A binder at this site on the Streptomyces albus ester cyclase has to cover aliphatic and aromatic side chains spread over strands and neighbouring helices, while accommodating the acids and arginines around them. Burying nonpolar surface is generally favourable, but taking water away from a charge without offering it a partner is costly.

Target sequence: MNDRRFSDLDESVQDELTYNDKVLTRQEYADMIAADIKAVPDLRFDAHLLLTDDDIVACRLWFDCTPTGTLFGQTPTGRRISFGEHVFYRFRAGRIAQVWSLIDRDAVATQLTG

Starting nanobody (VHH): QVQLQESGGGLVQAGGSLRLSCAASGNIASLFEMGWYRQAPGKEREFVAAIIYGIYTNYADSVKGRFTISRDNAKNTVYLQMNSLKPEDTAVYYCASNLGKYWGQGTQVTVSS

Predicted complex (target, then binder):
């Protein structure tokens, strides 16, 4: 069913990677992203800044969504939210090998409860 | 050393479909974000759609629900499936990477009424 998704991951992400200094398998990383996307079916994504040096990408990402499932530990409330993420990706042999991600979780919590 | 080559443009009747392709070569970091922009005669270039490594997508409001961006990493190719085309979609469509740091030469799409 999702053979294309597995094929994309094999080409996009190493067998193992570090995510915020913790080792994840490719499947664990994919499951984390899939769960986040499932919680926000109306997600709008925008890249505000994207910088590169050799095999490193640094981004400021901006998200706009109305969560329908748990997102970053927060229960959905029906409210529309927006928040930023600052993320670094390091590639090895054409695949993601390392990710450092900081998401503005305070903004998410405040908007969902306020 | 990034090269982007569009194909698949052409003439189509309103309500029809086209699929654009962008064959890309270059360092993977330079191709991390891939997108489509368009420019109609007498107008500024405008954003159409973007994709980051296979699952994060964004669309301009004017094409949402009608256009779909996808990426085949094995072929290093990005696609734009354009359905329910309207005359106002007539433009030169450009493939770009990394928020417009690198650009293709463009492919003409003409939608007749």
């Amino acid at each position: 069913m999702n053979d294309r998704r597995f094929s994309d991951l094999d080409e996009s992400v190493q067998d193992e990677l570090t995510y915020n200094d913790k080792v994840l398998t490719r499947q664990e990383y994919a499951d984390m992203i899939a769960a986040d996307i499932k919680a926000v079916p109306d997600l709008r994504f925008d890249a505000h800044l994207l910088l590169t040096d050799d095999d490193i990408v640094a981004c400021r990402l901006w998200f706009d969504c109305t969560p329908t499932g748990t997102l970053f530990g927060q229960t959905p409330t029906g409210r529309r939210i927006s928040f930023g993420e600052h993320v670094f990706y390091r590639f090895r042999a054409g695949r993601i090998a390392q990710v450092w991600s900081l998401i503005d979780r305070d903004a998410v919590a405040t908007q969902l409860t306020g | 050393q990034v090269q982007l080559q569009e194909s698949g443009g052409g003439l189509v009747q309103a309500g029809g479909s086209l699929r654009l392709s962008c064959a890309a070569s270059g360092n993977i970091a330079s191709l991390f974000e891939m997108g489509w922009y368009r420019q109609a005669p007498g107008k500024e270039r405008e954003f159409v759609a973007a994709i980051i490594y296979g699952i994060y997508t964004n669309y301009a409001d004017s094409v949402k629900g009608r256009f779909t961006i996808s990426r085949d990493n094995a072929k290093n190719t990005v696609y734009l499936q354009m359905n329910s085309l309207k005359p106002e979609d007539t433009a030169v469509y450009y493939c770009a990477s990394n928020l417009g740091k690198y650009w293709g030469q463009g492919t003409q799409v003409t939608v007749s009424s």

All structures and binding changes here are computed, and none has been checked by experiment. Numbering runs sequentially along each chain and follows no antibody scheme.

At the start, the binder's CDR1 lies against the target's Thr52, Asp55, Val57, Tyr89 and Phe91. CDR2 gathers around target Phe45, and CDR3 covers target Ala47, Leu49 and Leu50. Each mutant is made from the incumbent, the best design so far, and all mutations are in the binder.

## Mutant 1: CDR1 and CDR3

Asn27→His/Ala29→Phe/Asn98→Trp/Leu99→Tyr scores far below the incumbent. Originally, Asn27 grazes target Asp54, Ala29 sits against target Thr52 and Asp55, and both CDR3 residues touch target Leu50. The mutant has no reliable pose. Bulky rings may crowd these strands, but no single mutation can be blamed.

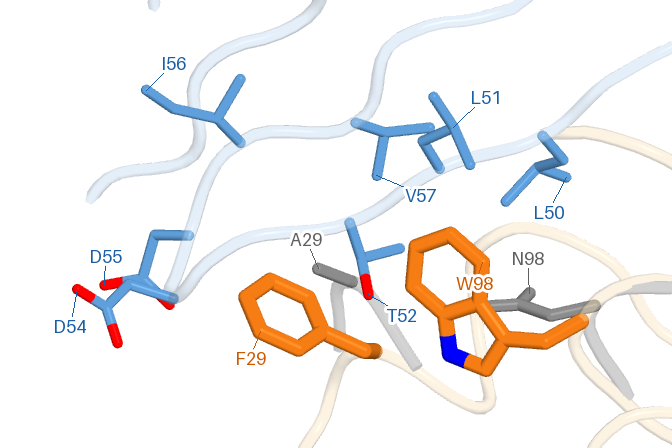
Ala29→Phe and Asn98→Trp are overlaid on the earlier pose near target Leu50, Thr52 and Asp55, with old side chains gray, new ones orange and target residues blue. Throughout, dashed lines are the polar contacts of just the one model drawn; some don't hold up in repeat predictions, and the text doesn't count them.

## Mutant 2: position 27

Asn27→Ile scores about level with the incumbent and is not kept. Both side chains only brush target Asp54, which suggests that this position is too peripheral for the extra hydrophobicity to matter.

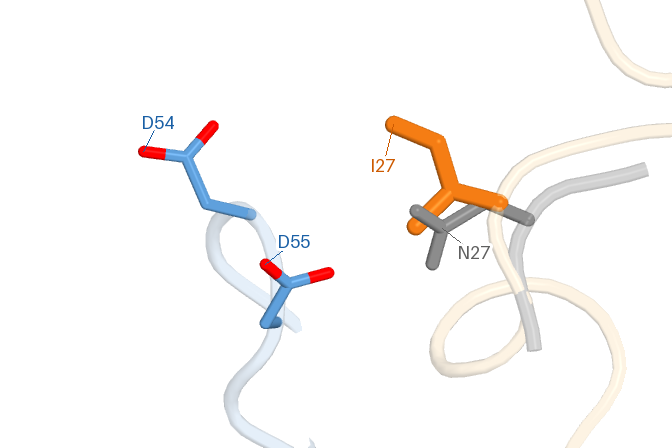
Asn27→Ile is shown beside target Asp54 and Asp55.

## Mutant 3: positions 32 and 53

With Phe32→Trp/Tyr53→Thr, the design falls far below the incumbent. Phe32 normally rests on target Val57, Tyr89 and Phe91, and Tyr53 on target Ile96. No trustworthy pose emerges, so an oversized indole and a threonine too short to reach are both only possibilities.

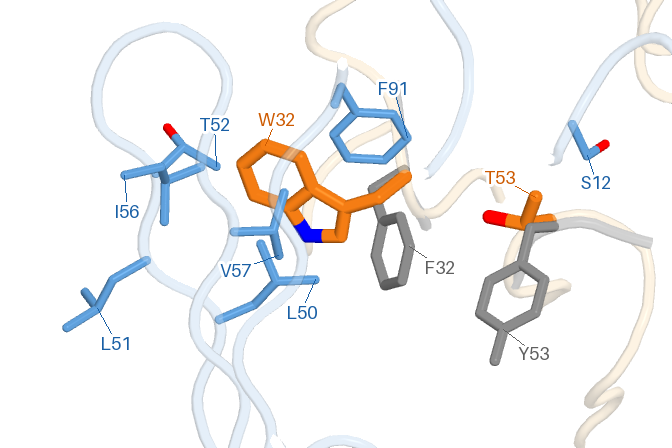
Phe32→Trp and Tyr53→Thr are overlaid on the earlier pose, with target Ser12, Val57 and Phe91.

## Mutant 4: all three loops

Phe32→Met/Ile55→Phe/Tyr56→Lys/Leu99→Ile scores far below the incumbent and cannot be placed confidently. Ile55 has no stable contact to lose, but the rings against target Phe91 and Phe45 both disappear, and the side chain on target Leu49 changes shape. Losing aromatic packing is a plausible cause, though the effects cannot be separated.

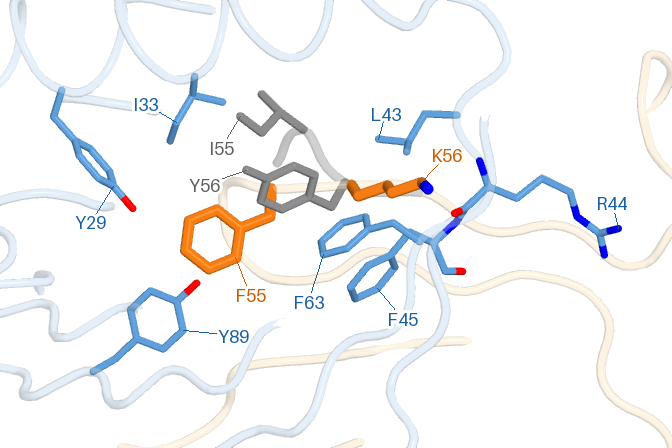
Ile55→Phe and Tyr56→Lys are overlaid on the earlier pose near target Ile33, Phe45 and Phe63.

## Mutant 5: position 32

Phe32→Leu alone puts the design far below the incumbent. With the ring gone from target Val57, Tyr89 and Phe91, no dependable pose remains. Leucine is also hydrophobic, so this patch probably needs the size or flat face of phenylalanine.

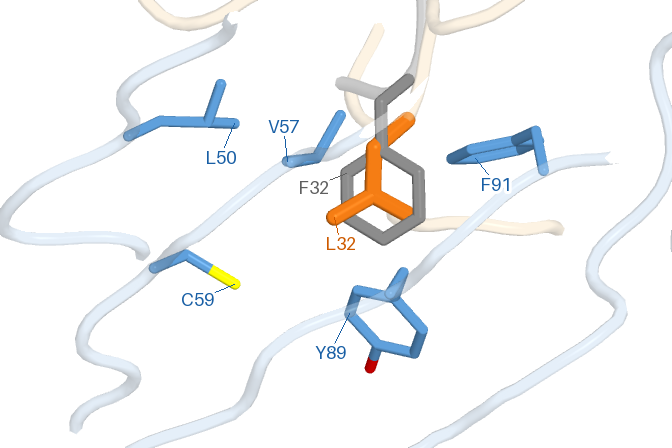
Phe32→Leu is shown among target Val57, Cys59, Tyr89 and Phe91.

## Mutant 6: position 59

Tyr59→Leu scores far below the incumbent, leaving the pose uncertain. Tyr59 has no consistent contact with the target, so contacts do not explain this. The ring might instead support the nanobody's own structure around CDR2.

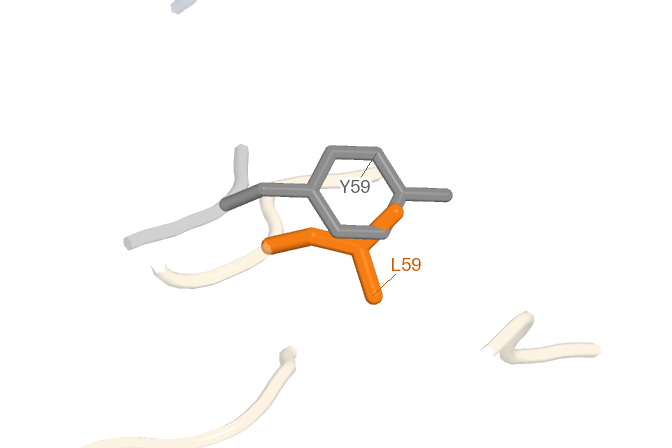
Tyr59→Leu is shown with no target residue close enough to draw.

## Mutant 7: CDR1 and CDR2

Leu31→Asn/Ile52→Met/Tyr53→Leu/Ile55→Tyr scores above the incumbent, and all four mutations carry forward. Met52 keeps the contact with target Phe45 and also reaches Leu61. Position 53 trades target Ile96 for Tyr89. Tyr55 meets target Phe6, Leu9 and Ile33, where isoleucine has no regular partner, while position 31 stays uninvolved. Broader nonpolar coverage by CDR2 is the likely benefit, but the credit belongs to the set.

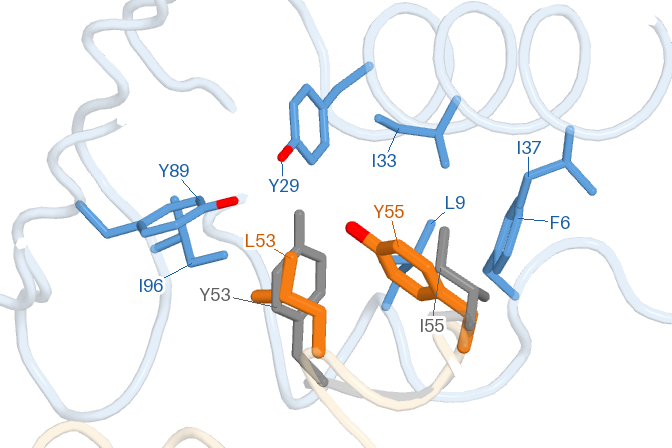
Tyr53→Leu and Ile55→Tyr are shown with target Phe6, Leu9, Ile33, Tyr89 and Ile96.

## Mutant 8: positions 27, 32, 55 and 99

Asn27→Phe/Phe32→Tyr/Tyr55→Ser/Leu99→Ile lands far below the incumbent, without a credible pose. Serine removes the ring lying on target Phe6, Leu9 and Ile33, and Tyr32 brings a hydroxyl to the patch around target Val57 and Cys59. Either could hurt, as could the changes beside target Asp54 and Leu49.

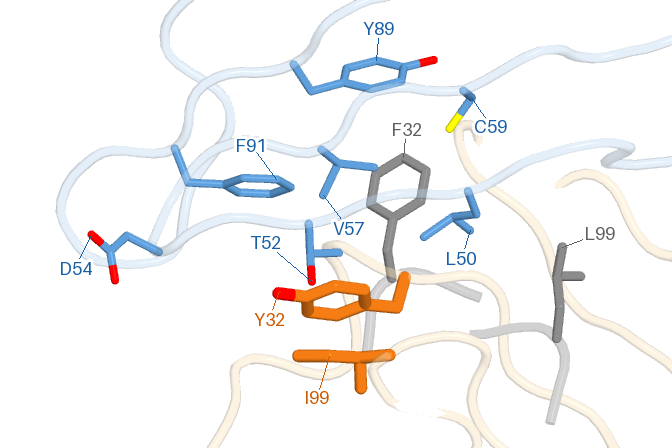
Phe32→Tyr and Leu99→Ile are overlaid on the earlier pose near target Leu50, Val57, Tyr89 and Phe91.

## Mutant 9: positions 27 and 54

Asn27→Tyr/Gly54→Trp roughly ties with the incumbent, which stays. Position 27 loses its faint contact with target Asp54. Gly54 only skims target Arg4, whereas Trp54 lies against target Leu9, Ser12, Val13 and Tyr29. That added packing brings no net predicted gain, and the contacts do not reveal why.

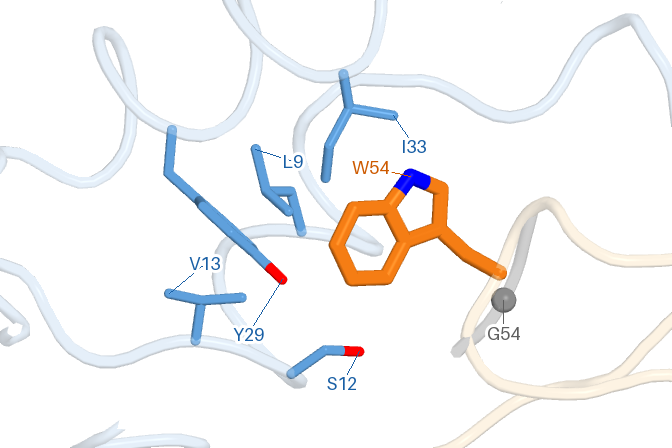
Gly54→Trp is shown with target Leu9, Ser12, Val13 and Tyr29.

## Mutant 10: position 29

Ala29→Val scores above the incumbent and replaces it. In the preceding model, alanine contacts only target Phe91, while valine also reaches Thr52, Asp55 and Val57. Its extra methyl groups probably fill a small gap. Elsewhere, binder Asn73 loses its hydrogen bond to target Ser12, and a like-charge approach between binder Asp72 and target Glu11 disappears.

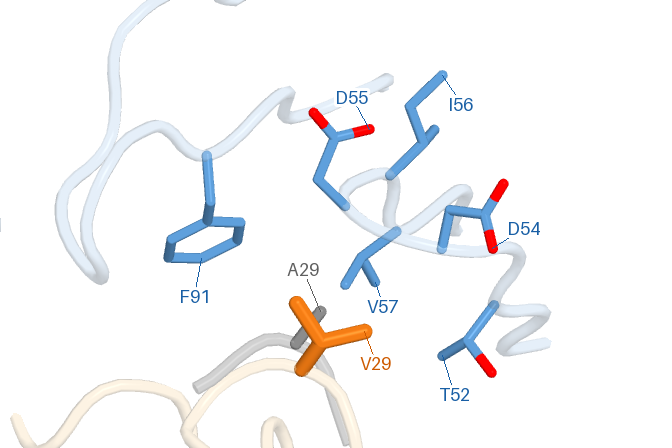
Ala29→Val is shown among target Thr52, Asp55, Val57 and Phe91.

## Mutant 11: positions 29 and 99

The pair Val29→Ala/Leu99→Asn comes in below the incumbent. Alanine gives up target Thr52 and Val57, undoing the previous gain. Asn99 hydrogen-bonds to the backbone of target Ala47 but loses leucine's packing on Ala47, Leu49 and Leu50. Hydrogen bonds also appear to target Asp54 and Ser12, and binder Asp72 again approaches target Glu11. The polar gains apparently fail to cover the losses.

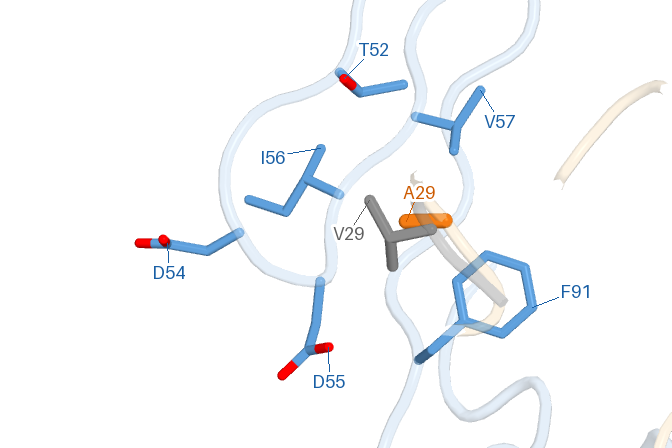
Val29→Ala is shown with target Thr52, Asp55, Val57 and Phe91.

## Mutant 12: position 56

Tyr56→Asn drops the design far below the incumbent. Tyrosine lies against target Phe45, and the asparagine version has no convincing pose. A short polar amide presumably cannot replace that ring-to-ring contact.

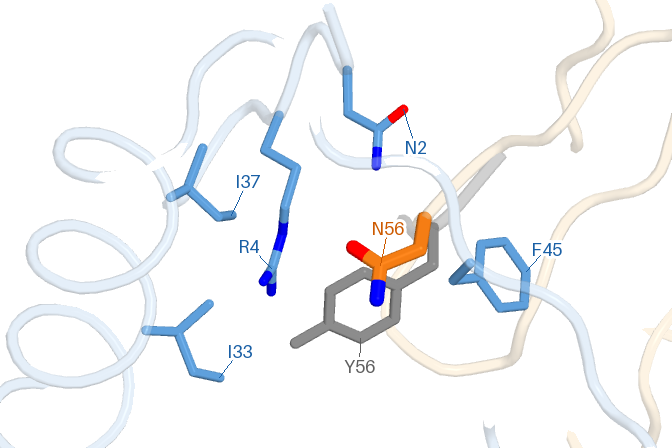
Tyr56→Asn is overlaid on the earlier pose near target Ile33, Ile37 and Phe45.

## Mutant 13: position 32

On its own, Phe32→Tyr scores far below the incumbent. The ring still meets target Val57, Tyr89 and Phe91 but no longer Cys59. Binder Val29 also loses target Thr52 and Val57, and binder Leu53 loses target Ile96, although new contacts form at target Tyr29 and Glu11. The hydroxyl seems to fit poorly in this largely nonpolar patch and to disturb neighbouring packing.

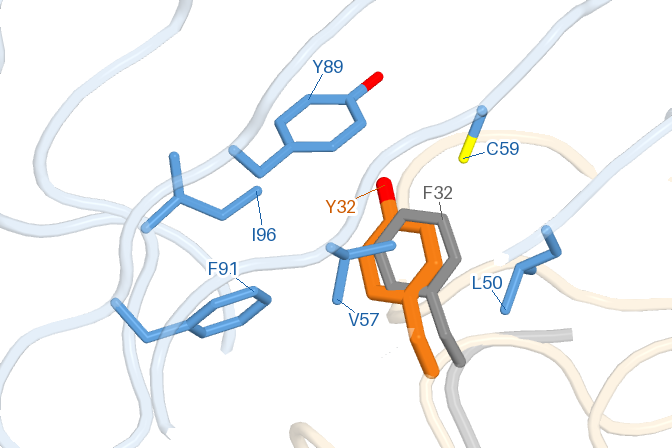
Phe32→Tyr is shown among target Val57, Cys59, Tyr89 and Phe91.

## Mutant 14: positions 33 and 55

Glu33→Asp/Tyr55→Phe scores below the incumbent. Asp33 presses against target Leu50, which glutamate hardly reaches. Position 55 moves from target Arg4 and Leu9 to Phe6, Ser7, Leu9 and Ser12. Meanwhile, binder Asn58 and Asn98 lose their packing on target Phe45 and Leu50, respectively. Those losses, a carboxylate against leucine, or the missing hydroxyl could each contribute.

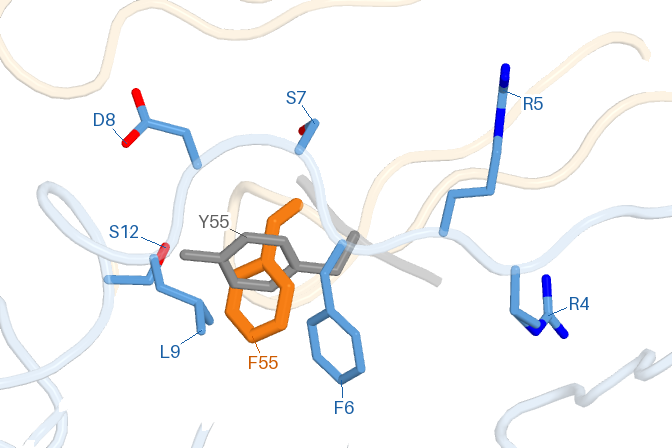
Tyr55→Phe is shown with target Arg4, Phe6, Ser7, Leu9 and Ser12.

## Mutant 15: position 58

Asn58→Gln scores about even with the incumbent and is not adopted. Either amide lies against target Phe45 and hydrogen-bonds to its backbone, which probably explains the tolerance. Binder Lys64 is no longer close to the like-charged target Arg44, with no evident net benefit.

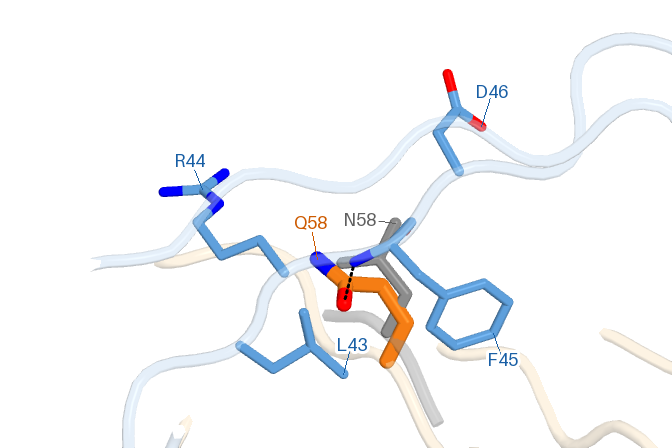
Asn58→Gln is shown beside target Arg44 and Phe45.

## Mutant 16: position 98

Asn98→Gln takes the design below the incumbent. Glutamine keeps the contact with target Leu50 and adds a hydrogen bond to target Thr52, so its own contacts do not explain the drop. Binder Glu33 now also lies against target Leu50. As in mutant 14, an acid against that leucine may be costly to desolvate.

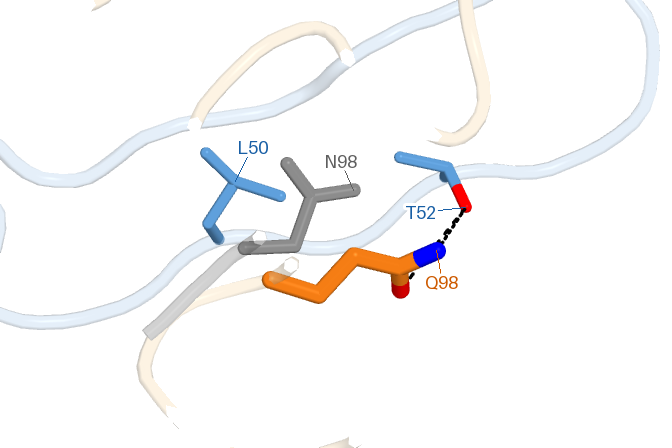
Asn98→Gln is shown with target Leu50 and Thr52.

## Mutant 17: positions 31 and 59

Asn31→Leu/Tyr59→Phe scores above the incumbent, and both mutations are kept. Neither new residue contacts the target consistently, and the slight touch of Tyr59 on target Arg44 is gone. Binder Asn58, however, gains packing and a hydrogen bond with that arginine. Binder Asn73 regains its bond to target Ser12, while binder Leu53 leaves target Ile96.

The benefit looks indirect and cannot be assigned to either mutation. Taken with mutant 6, it suggests that position 59 needs its ring more than its hydroxyl.

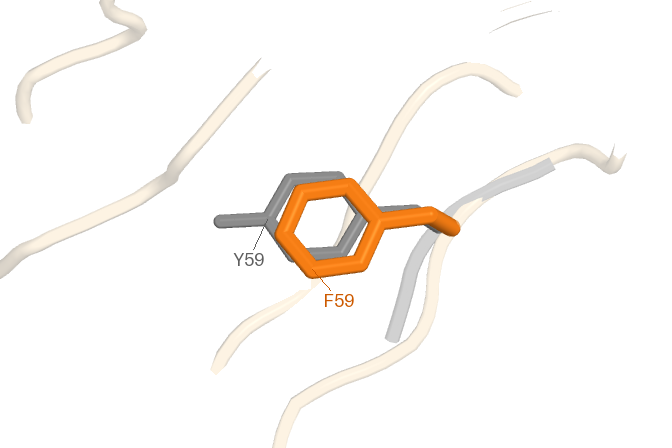
Tyr59→Phe is shown without target residues, as none is near enough to draw.

## Mutant 18: CDR2 and CDR3

Ala50→Glu/Thr57→Phe/Asn58→Met/Leu99→Ile scores below the incumbent, and the pose shifts. Position 50 exchanges target Phe45 for a salt bridge to Arg4. Phe57 packs against target Arg5 with a backbone-to-backbone hydrogen bond, where threonine makes only glancing contacts. Met58 turns to target Asn2 and Arg4, abandoning the hydrogen bonds to Arg44 and Phe45, while Ile99 keeps leucine's partners. Binder Met52 and Tyr56 lose target Leu61 and Phe63, so CDR2 seems to trade a better seat for the target's N-terminus.

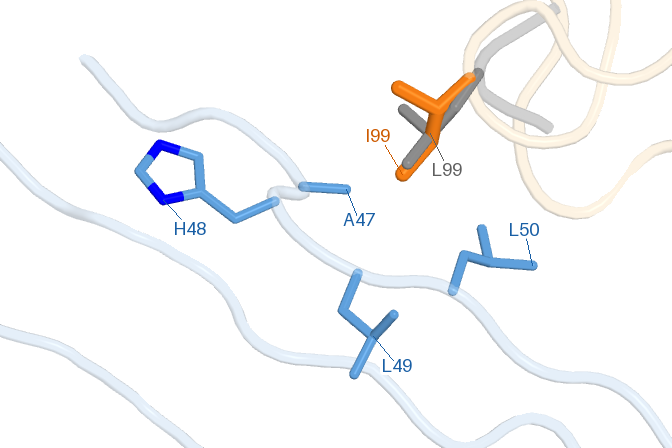
Leu99→Ile is shown beside target Ala47, Leu49 and Leu50.

## The resulting design

The best design overall is mutant 17, which scores far above the start and has a confidently predicted interface. It carries Ala29→Val/Ile52→Met/Tyr53→Leu/Ile55→Tyr/Tyr59→Phe, with position 31 back at its original leucine.

Final sequence: QVQLQESGGGLVQAGGSLRLSCAASGNIVSLFEMGWYRQAPGKEREFVAAIMLGYYTNFADSVKGRFTISRDNAKNTVYLQMNSLKPEDTAVYYCASNLGKYWGQGTQVTVSS

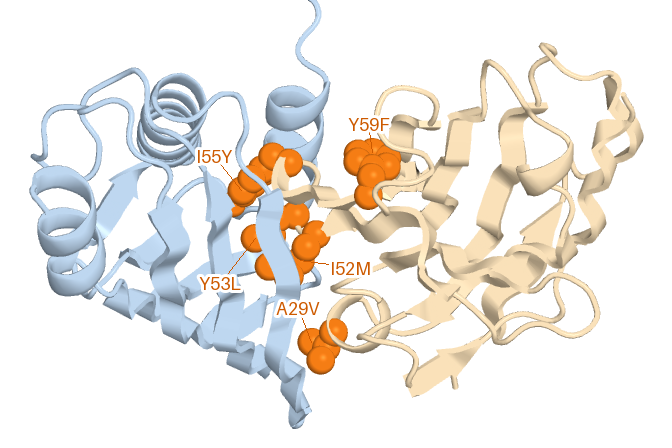
The whole final complex shows the target in pale blue and the binder in pale orange, with side chains that differ from the start as orange spheres.

## What this target wants

In CDR1, the predictions favor closely fitted nonpolar side chains: Phe32 against target Val57, Tyr89 and Phe91, with a small branched Val29 beside it. In CDR2, they favor aromatic Tyr56 on target Phe45. Single mutations support all three choices.

Combined mutations give less direct support to Met52 reaching target Leu61, Leu53 on target Tyr89, Tyr55 against the target's helices, and Leu99 over target Ala47, Leu49 and Leu50. Binder position 58 accepts either amide for bonding to the backbone of target Phe45, and position 59 appears to need an aromatic ring despite lying off the interface.

The predictions disfavor leucine or tyrosine at binder position 32, removing the ring at 56 or 59, lengthening Asn98 to glutamine, and possibly pressing an acid against target Leu50. Extra hydrogen bonds or a salt bridge do not rescue the mutants that give up established packing, so predicted binding is best served by preserving that packing and extending it with side chains that fit.